Designing a minibinder against a RidA family protein

The target is a RidA family protein from the Terrabacteria group, and the sequence used may be only one domain of it.

Target sequence: MNVEPIHTADDDPRWQMPYTPALKVSGGATVYVSGVTAGPVYHSHPHLLEEFADVPSDPGEQAQRAFDNLERILIASGATLEDVVQLFRFIVDIDRNQDAINRVQAKRMSTRATSTTVEVTRLASAPGLWLELTAVAAVDENR

Starting binder, 79 residues: GARVVEVEISVDDDGNAVASLVEPDPDASVEADGPIVDVTATNDDGKEGSILLYPNPKAKEPFTTRVEVDDDGNASIVR

The predicted pose of the binder on its target:
Amino acid sequence: MNVEPIHTADDDPRWQMPYTPALKVSGGATVYVSGVTAGPVYHSHPHLLEEFADVPSDPGEQAQRAFDNLERILIASGATLEDVVQLFRFIVDIDRNQDAINRVQAKRMSTRATSTTVEVTRLASAPGLWLELTAVAAVDENR
Amino acid sequence: GARVVEVEISVDDDGNAVASLVEPDPDASVEADGPIVDVTATNDDGKEGSILLYPNPKAKEPFTTRVEVDDDGNASIVR
């Protein structure tokens, strides 16, 4: 398996982007991870609010849980957070919540993954969720 | 009122950031964690803001940047 970073220009001499513009993946296996939040990965459909009652209000704590859930699913597939090649971040109230989320992410992942972040009005599972992550990872087939 | 702090940043041979306030300020702090710098400051109205900075791991010389925590507690790089 090969993962080739693609750039169309040099970085600023003082600053890096916190993501890679593109990653070209050849060979290996691809893991597609459904969206995860600070809530339980397994929950009722239709949604029951009581199943999300333990979700913390702090965006940093929510980010830790969301990355924990993402990592747990990746490990079950033979991957780690370092194998993520594409990350989507859906954030409620981005001005309020993004800095705490960014601080947690910086300690959990490198800046290699491609990344898209958007503000959303609400997340589907329950009120009081600030972040949803979905990811694509690339791994060697022997993992 | 808003608070502006000036941070000096360099990158070591392993790509890790080293950062400090240009002038000590009891209402601000700077922490480097691997290649990343976290700047926190409290403005004159007591509102705390923070920002995560991403120095280039290949930066060849130390440099400075200015971080503002505005009246609303929002942190940004400023000129």
């Amino acid at each position: 398996m090969n993962v080739e970073p693609i750039h169309t220009a040099d970085d600023d001499p003082r600053w890096q982007m916190p993501y890679t513009p593109a990653l070209k993946v050849s060979g290996g296996a691809t893991v597609y991870v459904s969206g995860v939040t600070a809530g339980p990965v397994y929950h009722s459909h239709p949604h029951l609010l009581e199943e999300f009652a333990d979700v913390p209000s702090d965006p940093g704590e929510q980010a830790q849980r969301a990355f924990d859930n993402l990592e747990r699913i990746l490990i079950a597939s033979g991957a780690t957070l370092e194998d993520v090649v594409q990350l989507f971040r859906f954030i409620v109230d981005i001005d309020r919540n993004q800095d705490a989320i960014n601080r947690v992410q910086a300690k959990r992942m490198s800046t290699r993954a491609t990344s898209t972040t958007v503000e959303v009005t609400r997340l589907a599972s329950a009120p009081g969720l600030w972040l949803e992550l979905t990811a694509v990872a690339a791994v060697d087939e022997n993992r | 009122g808003a608070r502006v702090v000036e941070v000096e940043i360099s990158v070591d041979d392993d790509g890790n950031a080293v950062a400090s306030l240009v002038e000590p300020d009891p209402d601000a702090s700077v922490e480097a964690d691997g290649p990343i710098v976290d700047v926190t400051a409290t403005n004159d109205d007591g509102k705390e803001g923070s920002i995560l900075l991403y120095p280039n791991p290949k930066a060849k010389e130390p440099f400075t940047t200015r971080v503002e925590v505005d009246d609303d507690g929002n942190a940004s790089i400023v000129r």

The site on the target includes the loop residues P13, R14, W15, Q16, P18 and T111, and the helical residues D99, N102, R103, A106 and K107. All structures here are computer models, and all effects on binding are predicted from them rather than measured. Each design mutates the current lead, the best binder so far, and is compared with it.

1. Does Y54->W/N56->D make the binder stick better to the target? No, predicted binding is far worse. In the starting binder's loop, Y54 lies against the target's Q16, P18 and T111, while N56 touches its P13, R14 and W15 and hydrogen-bonds to its backbone. The mutant cannot be placed reliably on the target. A bulkier ring or the loss of an amide hydrogen-bond donor could be responsible. The starting binder remains the current lead.

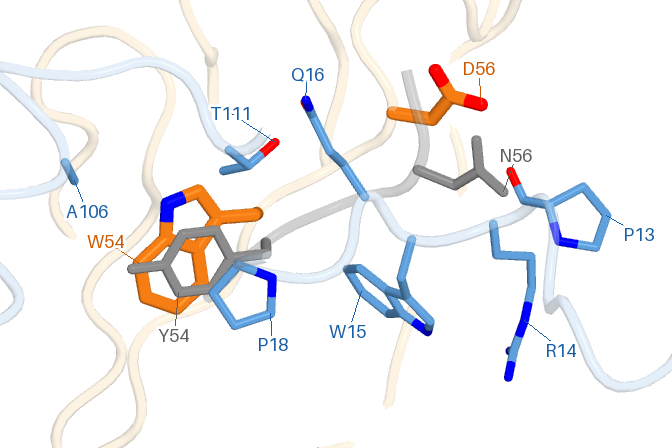
Y54->W/N56->D near the target's P13 to Q16, P18 and T111, with old side chains gray, new ones orange and target residues blue. Each close-up shows one of several predicted models, with close polar atoms joined by dashes; some don't hold up in repeat predictions, and the text doesn't count them.

2. Is binding lost with D38->F/A59->F? No, the prediction is a gain. On strand 4, the binder's D38 gives up a salt bridge with the target's R103, and F38 rests against that arginine while the binder's E31 picks up a salt bridge to it. In the loop, A59 only grazed the target's P13, whereas F59 covers P13 and R14. Aromatic rings suit the flat faces of proline and arginine, though the credit cannot be divided here. Both mutations enter the current lead.

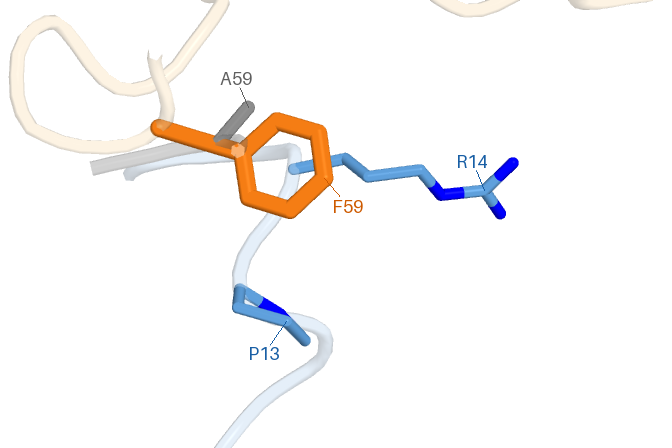
A59->F beside the target's P13 and R14.

3. How does F63->D affect binding? Very unfavourably, in the prediction. On strand 6, the binder's F63 lies against the target's R14 and W15. Aspartate still reaches R14 but leaves W15, as does the binder's N56. A short, charged side chain is probably poor cover for tryptophan's indole ring, even with an arginine nearby. F63 stays.

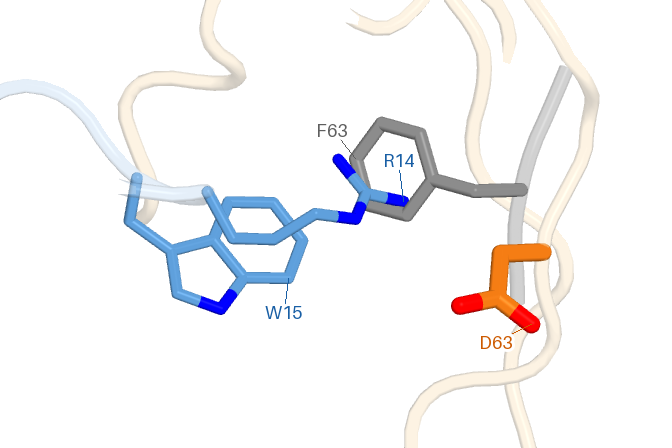
F63->D beside the target's R14 and W15.

4. Would the binder bind better or worse after P55->N? Much worse, the model suggests. The binder's P55 touches the target's W15 and makes a backbone hydrogen bond to its Q16. With asparagine, no dependable complex emerges. Proline restricts the backbone, so it may hold this loop in a shape that fits the target. It is kept.

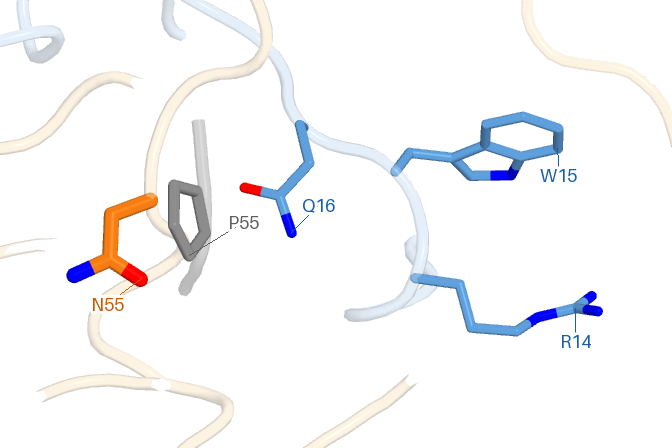
P55->N beside the target's R14, W15 and Q16.

5. Does L52->N help the binder hold on to the target? Yes, it is predicted to improve binding. On strand 5, the binder's L52 merely leans against the target's N102, but N52 hydrogen-bonds to both D99 and N102. The binder's I36 and F38 also gain contact with N102 and D99, respectively. An amide can donate and accept hydrogen bonds, which plausibly suits this polar patch better than leucine does. N52 joins the current lead.

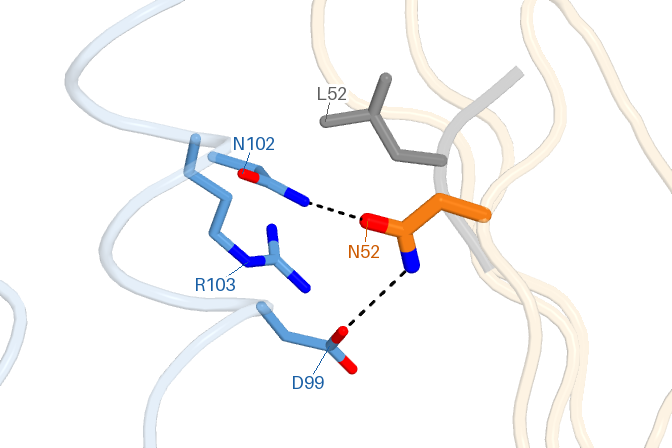
L52->N beside the target's D99, N102 and R103.

6. Is binding lost with F59->Y/F63->Q? Yes, predicted binding declines. Like the residues they replace, the binder's Y59 touches the target's P13 and R14, and Q63 touches R14 and W15, so the contacts do not explain the drop. Both mutations add polarity, but neither can be blamed alone. Both phenylalanines stay.

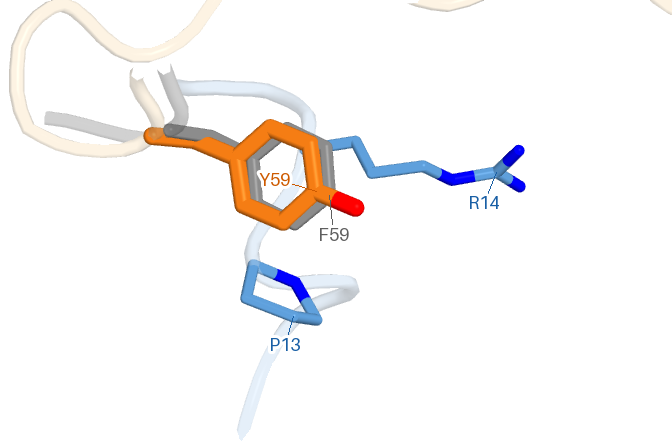
F59->Y beside the target's P13 and R14.

7. What does F38->D/I77->L do to binding? It is expected to suffer badly. The binder's F38 lies across the target's D99 and R103. Aspartate forms a salt bridge with R103 but brings its negative charge close to D99, and the binder's D33 loses its bridge to R103 while N52 loses its hydrogen bond to D99. On strand 7, L77 touches the target's W15 just as I77 did. Position 38 is thus the likelier cause, and neither mutation is kept.

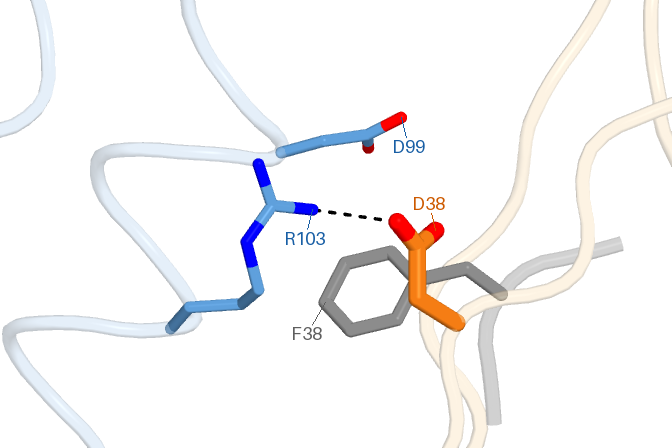
F38->D beside the target's D99 and R103.

8. Would binding be better or worse after E31->D/F59->L? Worse, by the model's estimate. On strand 3, the binder's shorter D31 preserves the salt bridge with the target's R103. L59 still meets the target's R14 but no longer covers P13. That missing contact is a plausible cause, although the paired mutation prevents a firm verdict. The current lead is unchanged.

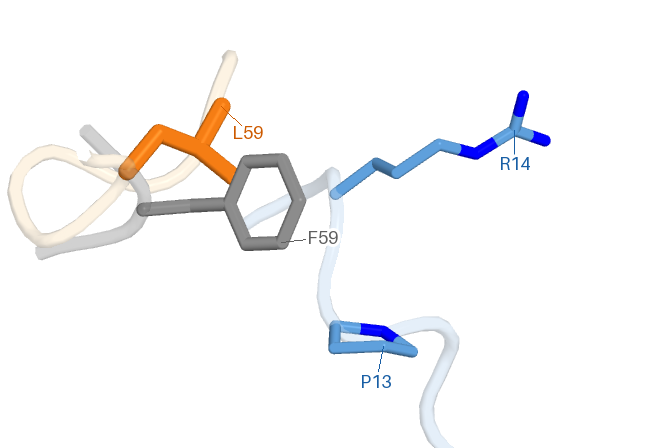
F59->L beside the target's P13 and R14.

9. Does F38->M make the binder stick better? No, computed binding falls steeply. With methionine replacing the binder's ring over the target's D99 and R103, the model finds no convincing arrangement of the two proteins. Methionine is hydrophobic but flexible and lacks a flat face, so hydrophobicity alone seems insufficient here. F38 remains.

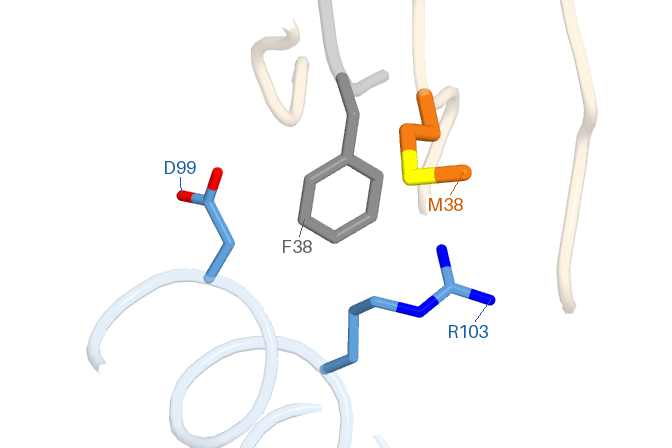
F38->M beside the target's D99 and R103.

10. Is binding lost with F59->R? Yes, it is predicted to weaken. Like leucine, arginine at binder position 59 keeps contact with the target's R14 and loses P13. It also puts a positive charge beside another. This mutation is made alone, so it strengthens the case that a ring spanning both target residues is useful. F59 is retained.

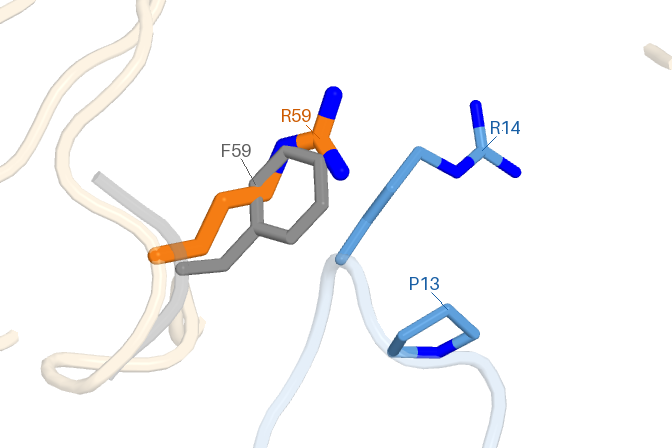
F59->R beside the target's P13 and R14.

11. What is the effect of Y54->W/I77->R? Favourable: modelled binding improves. In the current lead, Y54 touches the target's Q16 and P18. The larger W54 keeps these contacts and the backbone hydrogen bond to Q16, and also reaches the target's T111. R77 lies against the target's W15 as I77 did, and may offer a cation-pi interaction. Either could account for the gain, and both are carried forward. In hindsight, N56->D becomes the likelier problem in design 1, although the binder has changed since then.

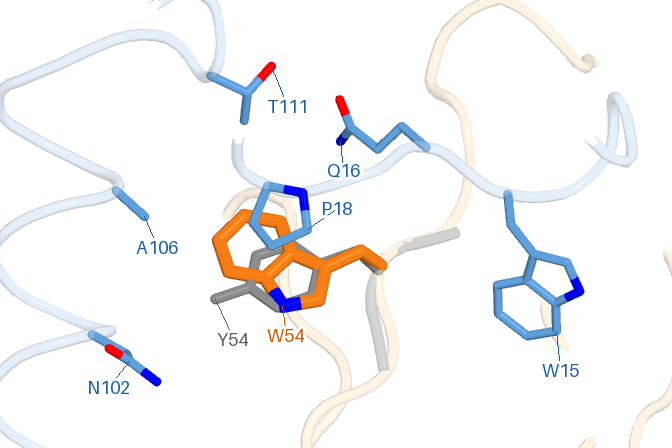
Y54->W among the target's W15, Q16, P18, N102, A106 and T111.

12. Would the binder fare better or worse with F38->D alone? Far worse, according to the prediction. The binder's D38 again forms a salt bridge with the target's R103, but E31 and D33 both lose theirs. The acids may be competing for the same arginine, whereas phenylalanine can lie alongside it and leave its charge available. The current lead keeps F38.

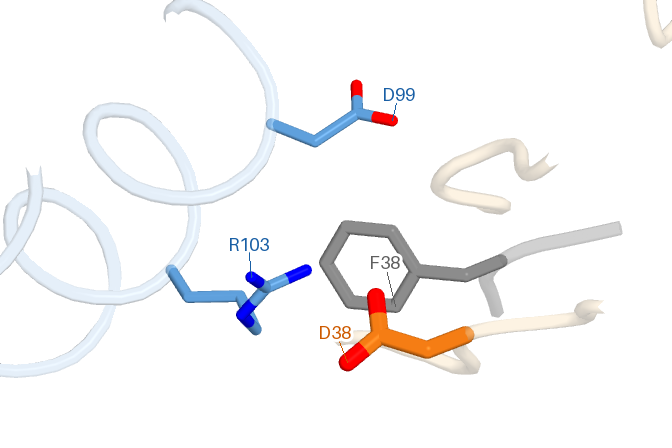
F38->D beside the target's D99 and R103.

13. Does I9->T/F63->Y tighten the binder's grip? No, it is expected to loosen greatly. The binder's I9, on strand 1, and F63 both border the target's W15, and the mutant has no trustworthy bound structure. Each mutation introduces a hydroxyl, which may be costly in a nonpolar pocket, but their effects cannot be separated. Neither is adopted.

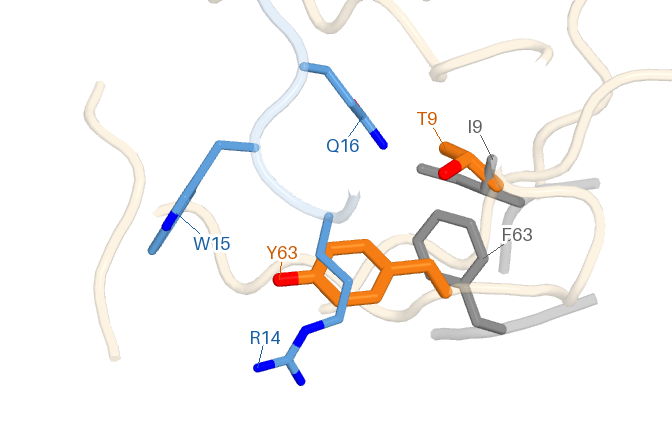
I9->T/F63->Y near the target's R14, W15 and Q16.

14. Is binding lost with W54->F? Yes, the computed loss is large. The binder's F54 retains the backbone hydrogen bond to the target's Q16 and still touches P18, but no longer lies against Q16 or T111. The neighbouring P55 also loses its hydrogen bond to Q16. Phenylalanine is smaller than tryptophan or tyrosine and lacks their polar groups, so it may fill this partly polar spot less well. W54 stays.

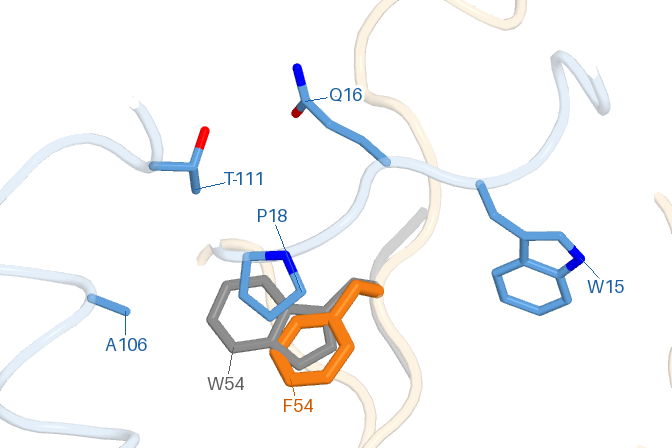
W54->F among the target's W15, Q16, P18, A106 and T111.

15. How does binding respond to F63->L/R77->A? Unfavourably, the model indicates. The binder's L63 still touches the target's R14 and W15, but A77 loses the contact with W15 and makes no other lasting one. Thinner cover around the tryptophan is a reasonable explanation, and the missing ring at position 63 may contribute. Both mutations are dropped.

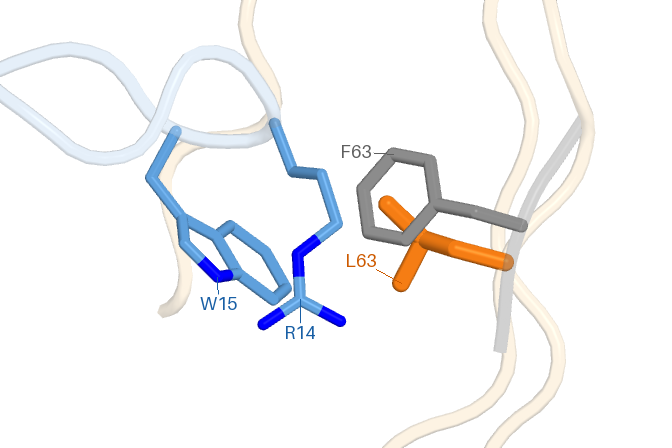
F63->L beside the target's R14 and W15.

16. Would binding be better or worse after E31->V/P35->H? Predicted binding is much worse. Valine cannot make the salt bridge from the binder's E31 to the target's R103, and only brushes that residue. In the loop before strand 4, P35 rests on the target's A106, whereas H35 just skims its Q16. Either loss could weaken the hold on the helix, so the cause remains open. The current lead stands.

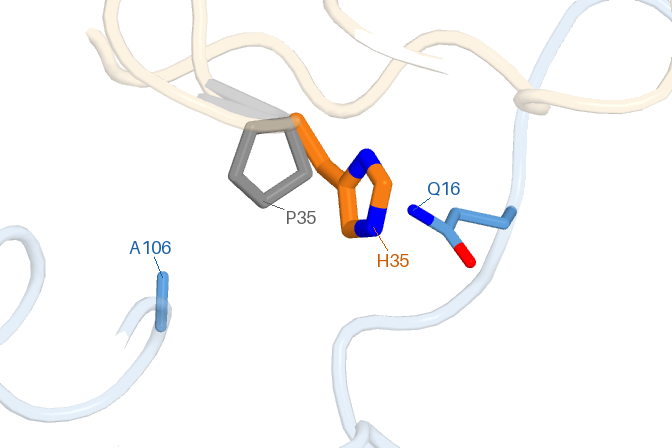
P35->H near the target's Q16 and A106.

17. Does E31->R/N56->S make the binder stick better? No, it is predicted to bind far less well, and its placement on the target is uncertain. R31 replaces the binder's salt bridge to the target's R103 with a like charge. Serine may be too short to copy N56, which hydrogen-bonds to the backbone of the target's P13 and lies against R14 and W15. Either could be responsible, and neither is kept.

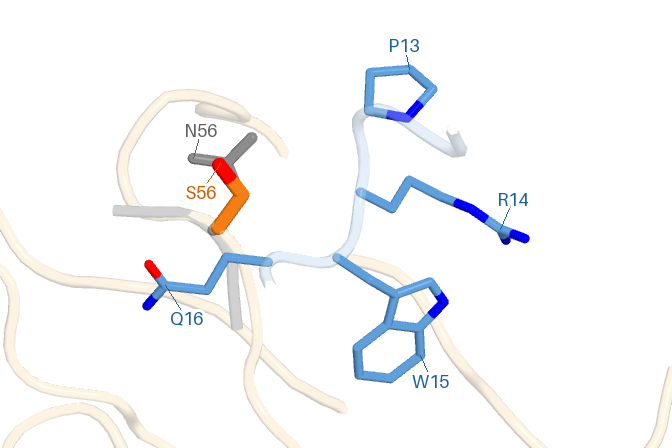
N56->S near the target's P13, R14, W15 and Q16.

18. Is binding lost with F38->L? Yes, it drops sharply in the prediction. Like methionine, leucine at binder position 38 yields no credible complex. Taken with the aspartate results, this suggests that the surface formed by the target's D99 and R103 prefers a flat aromatic ring to an aliphatic or acidic side chain. F38 is kept.

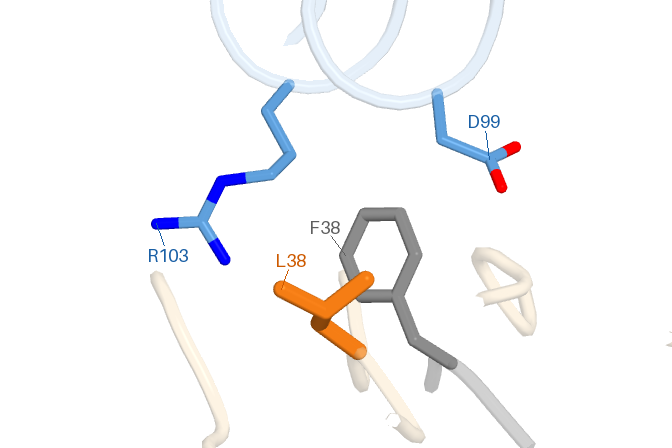
F38->L beside the target's D99 and R103.

The best design overall is design 11, which carries D38->F/L52->N/Y54->W/A59->F/I77->R relative to the start. It is predicted to bind far better than the starting binder, and its interface is modelled with confidence.

Final sequence: GARVVEVEISVDDDGNAVASLVEPDPDASVEADGPIVFVTATNDDGKEGSINLWPNPKFKEPFTTRVEVDDDGNASRVR

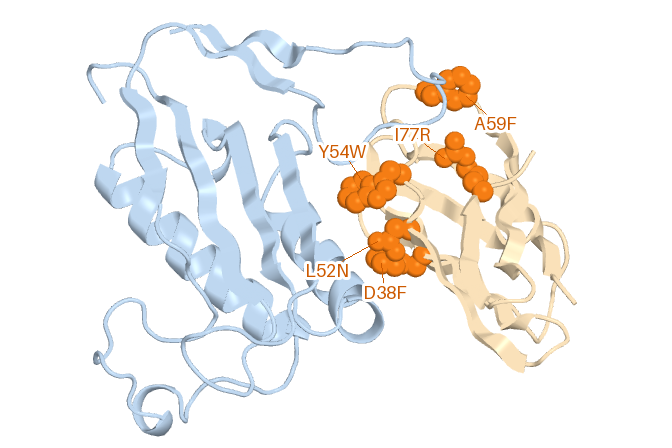
The final complex, with the target pale blue, the binder pale orange and the side chains that differ from the start shown as orange spheres.

Against the target's loop, the predictions favour surrounding W15 with the binder's I9, L53, P55, F63, T65 and R77, and covering P13 and R14 with F59. The binder's W54, P55 and N56 supply hydrogen bonds along this loop, and W54 extends to the target's P18 and T111. Against the helix, they favour an aromatic F38 over the target's D99 and R103, and an amide at binder position 52 for D99 and N102. The binder's acidic E31 and D33 pair with the target's R103, with D33 also reaching K107, while P35 and I36 cover A106.

The clearest things to avoid, each predicted to hurt on its own, are aspartate, methionine or leucine at binder position 38, phenylalanine at 54, asparagine at 55, arginine at 59 and aspartate at 63. Positions 9, 31, 35, 56 and 77 change only in pairs, so their needs are less certain. Overall, the predictions favour broad rings against the target's arginines and prolines, hydrogen-bonding partners at its polar patch, and acids that reach R103 without crowding it or D99.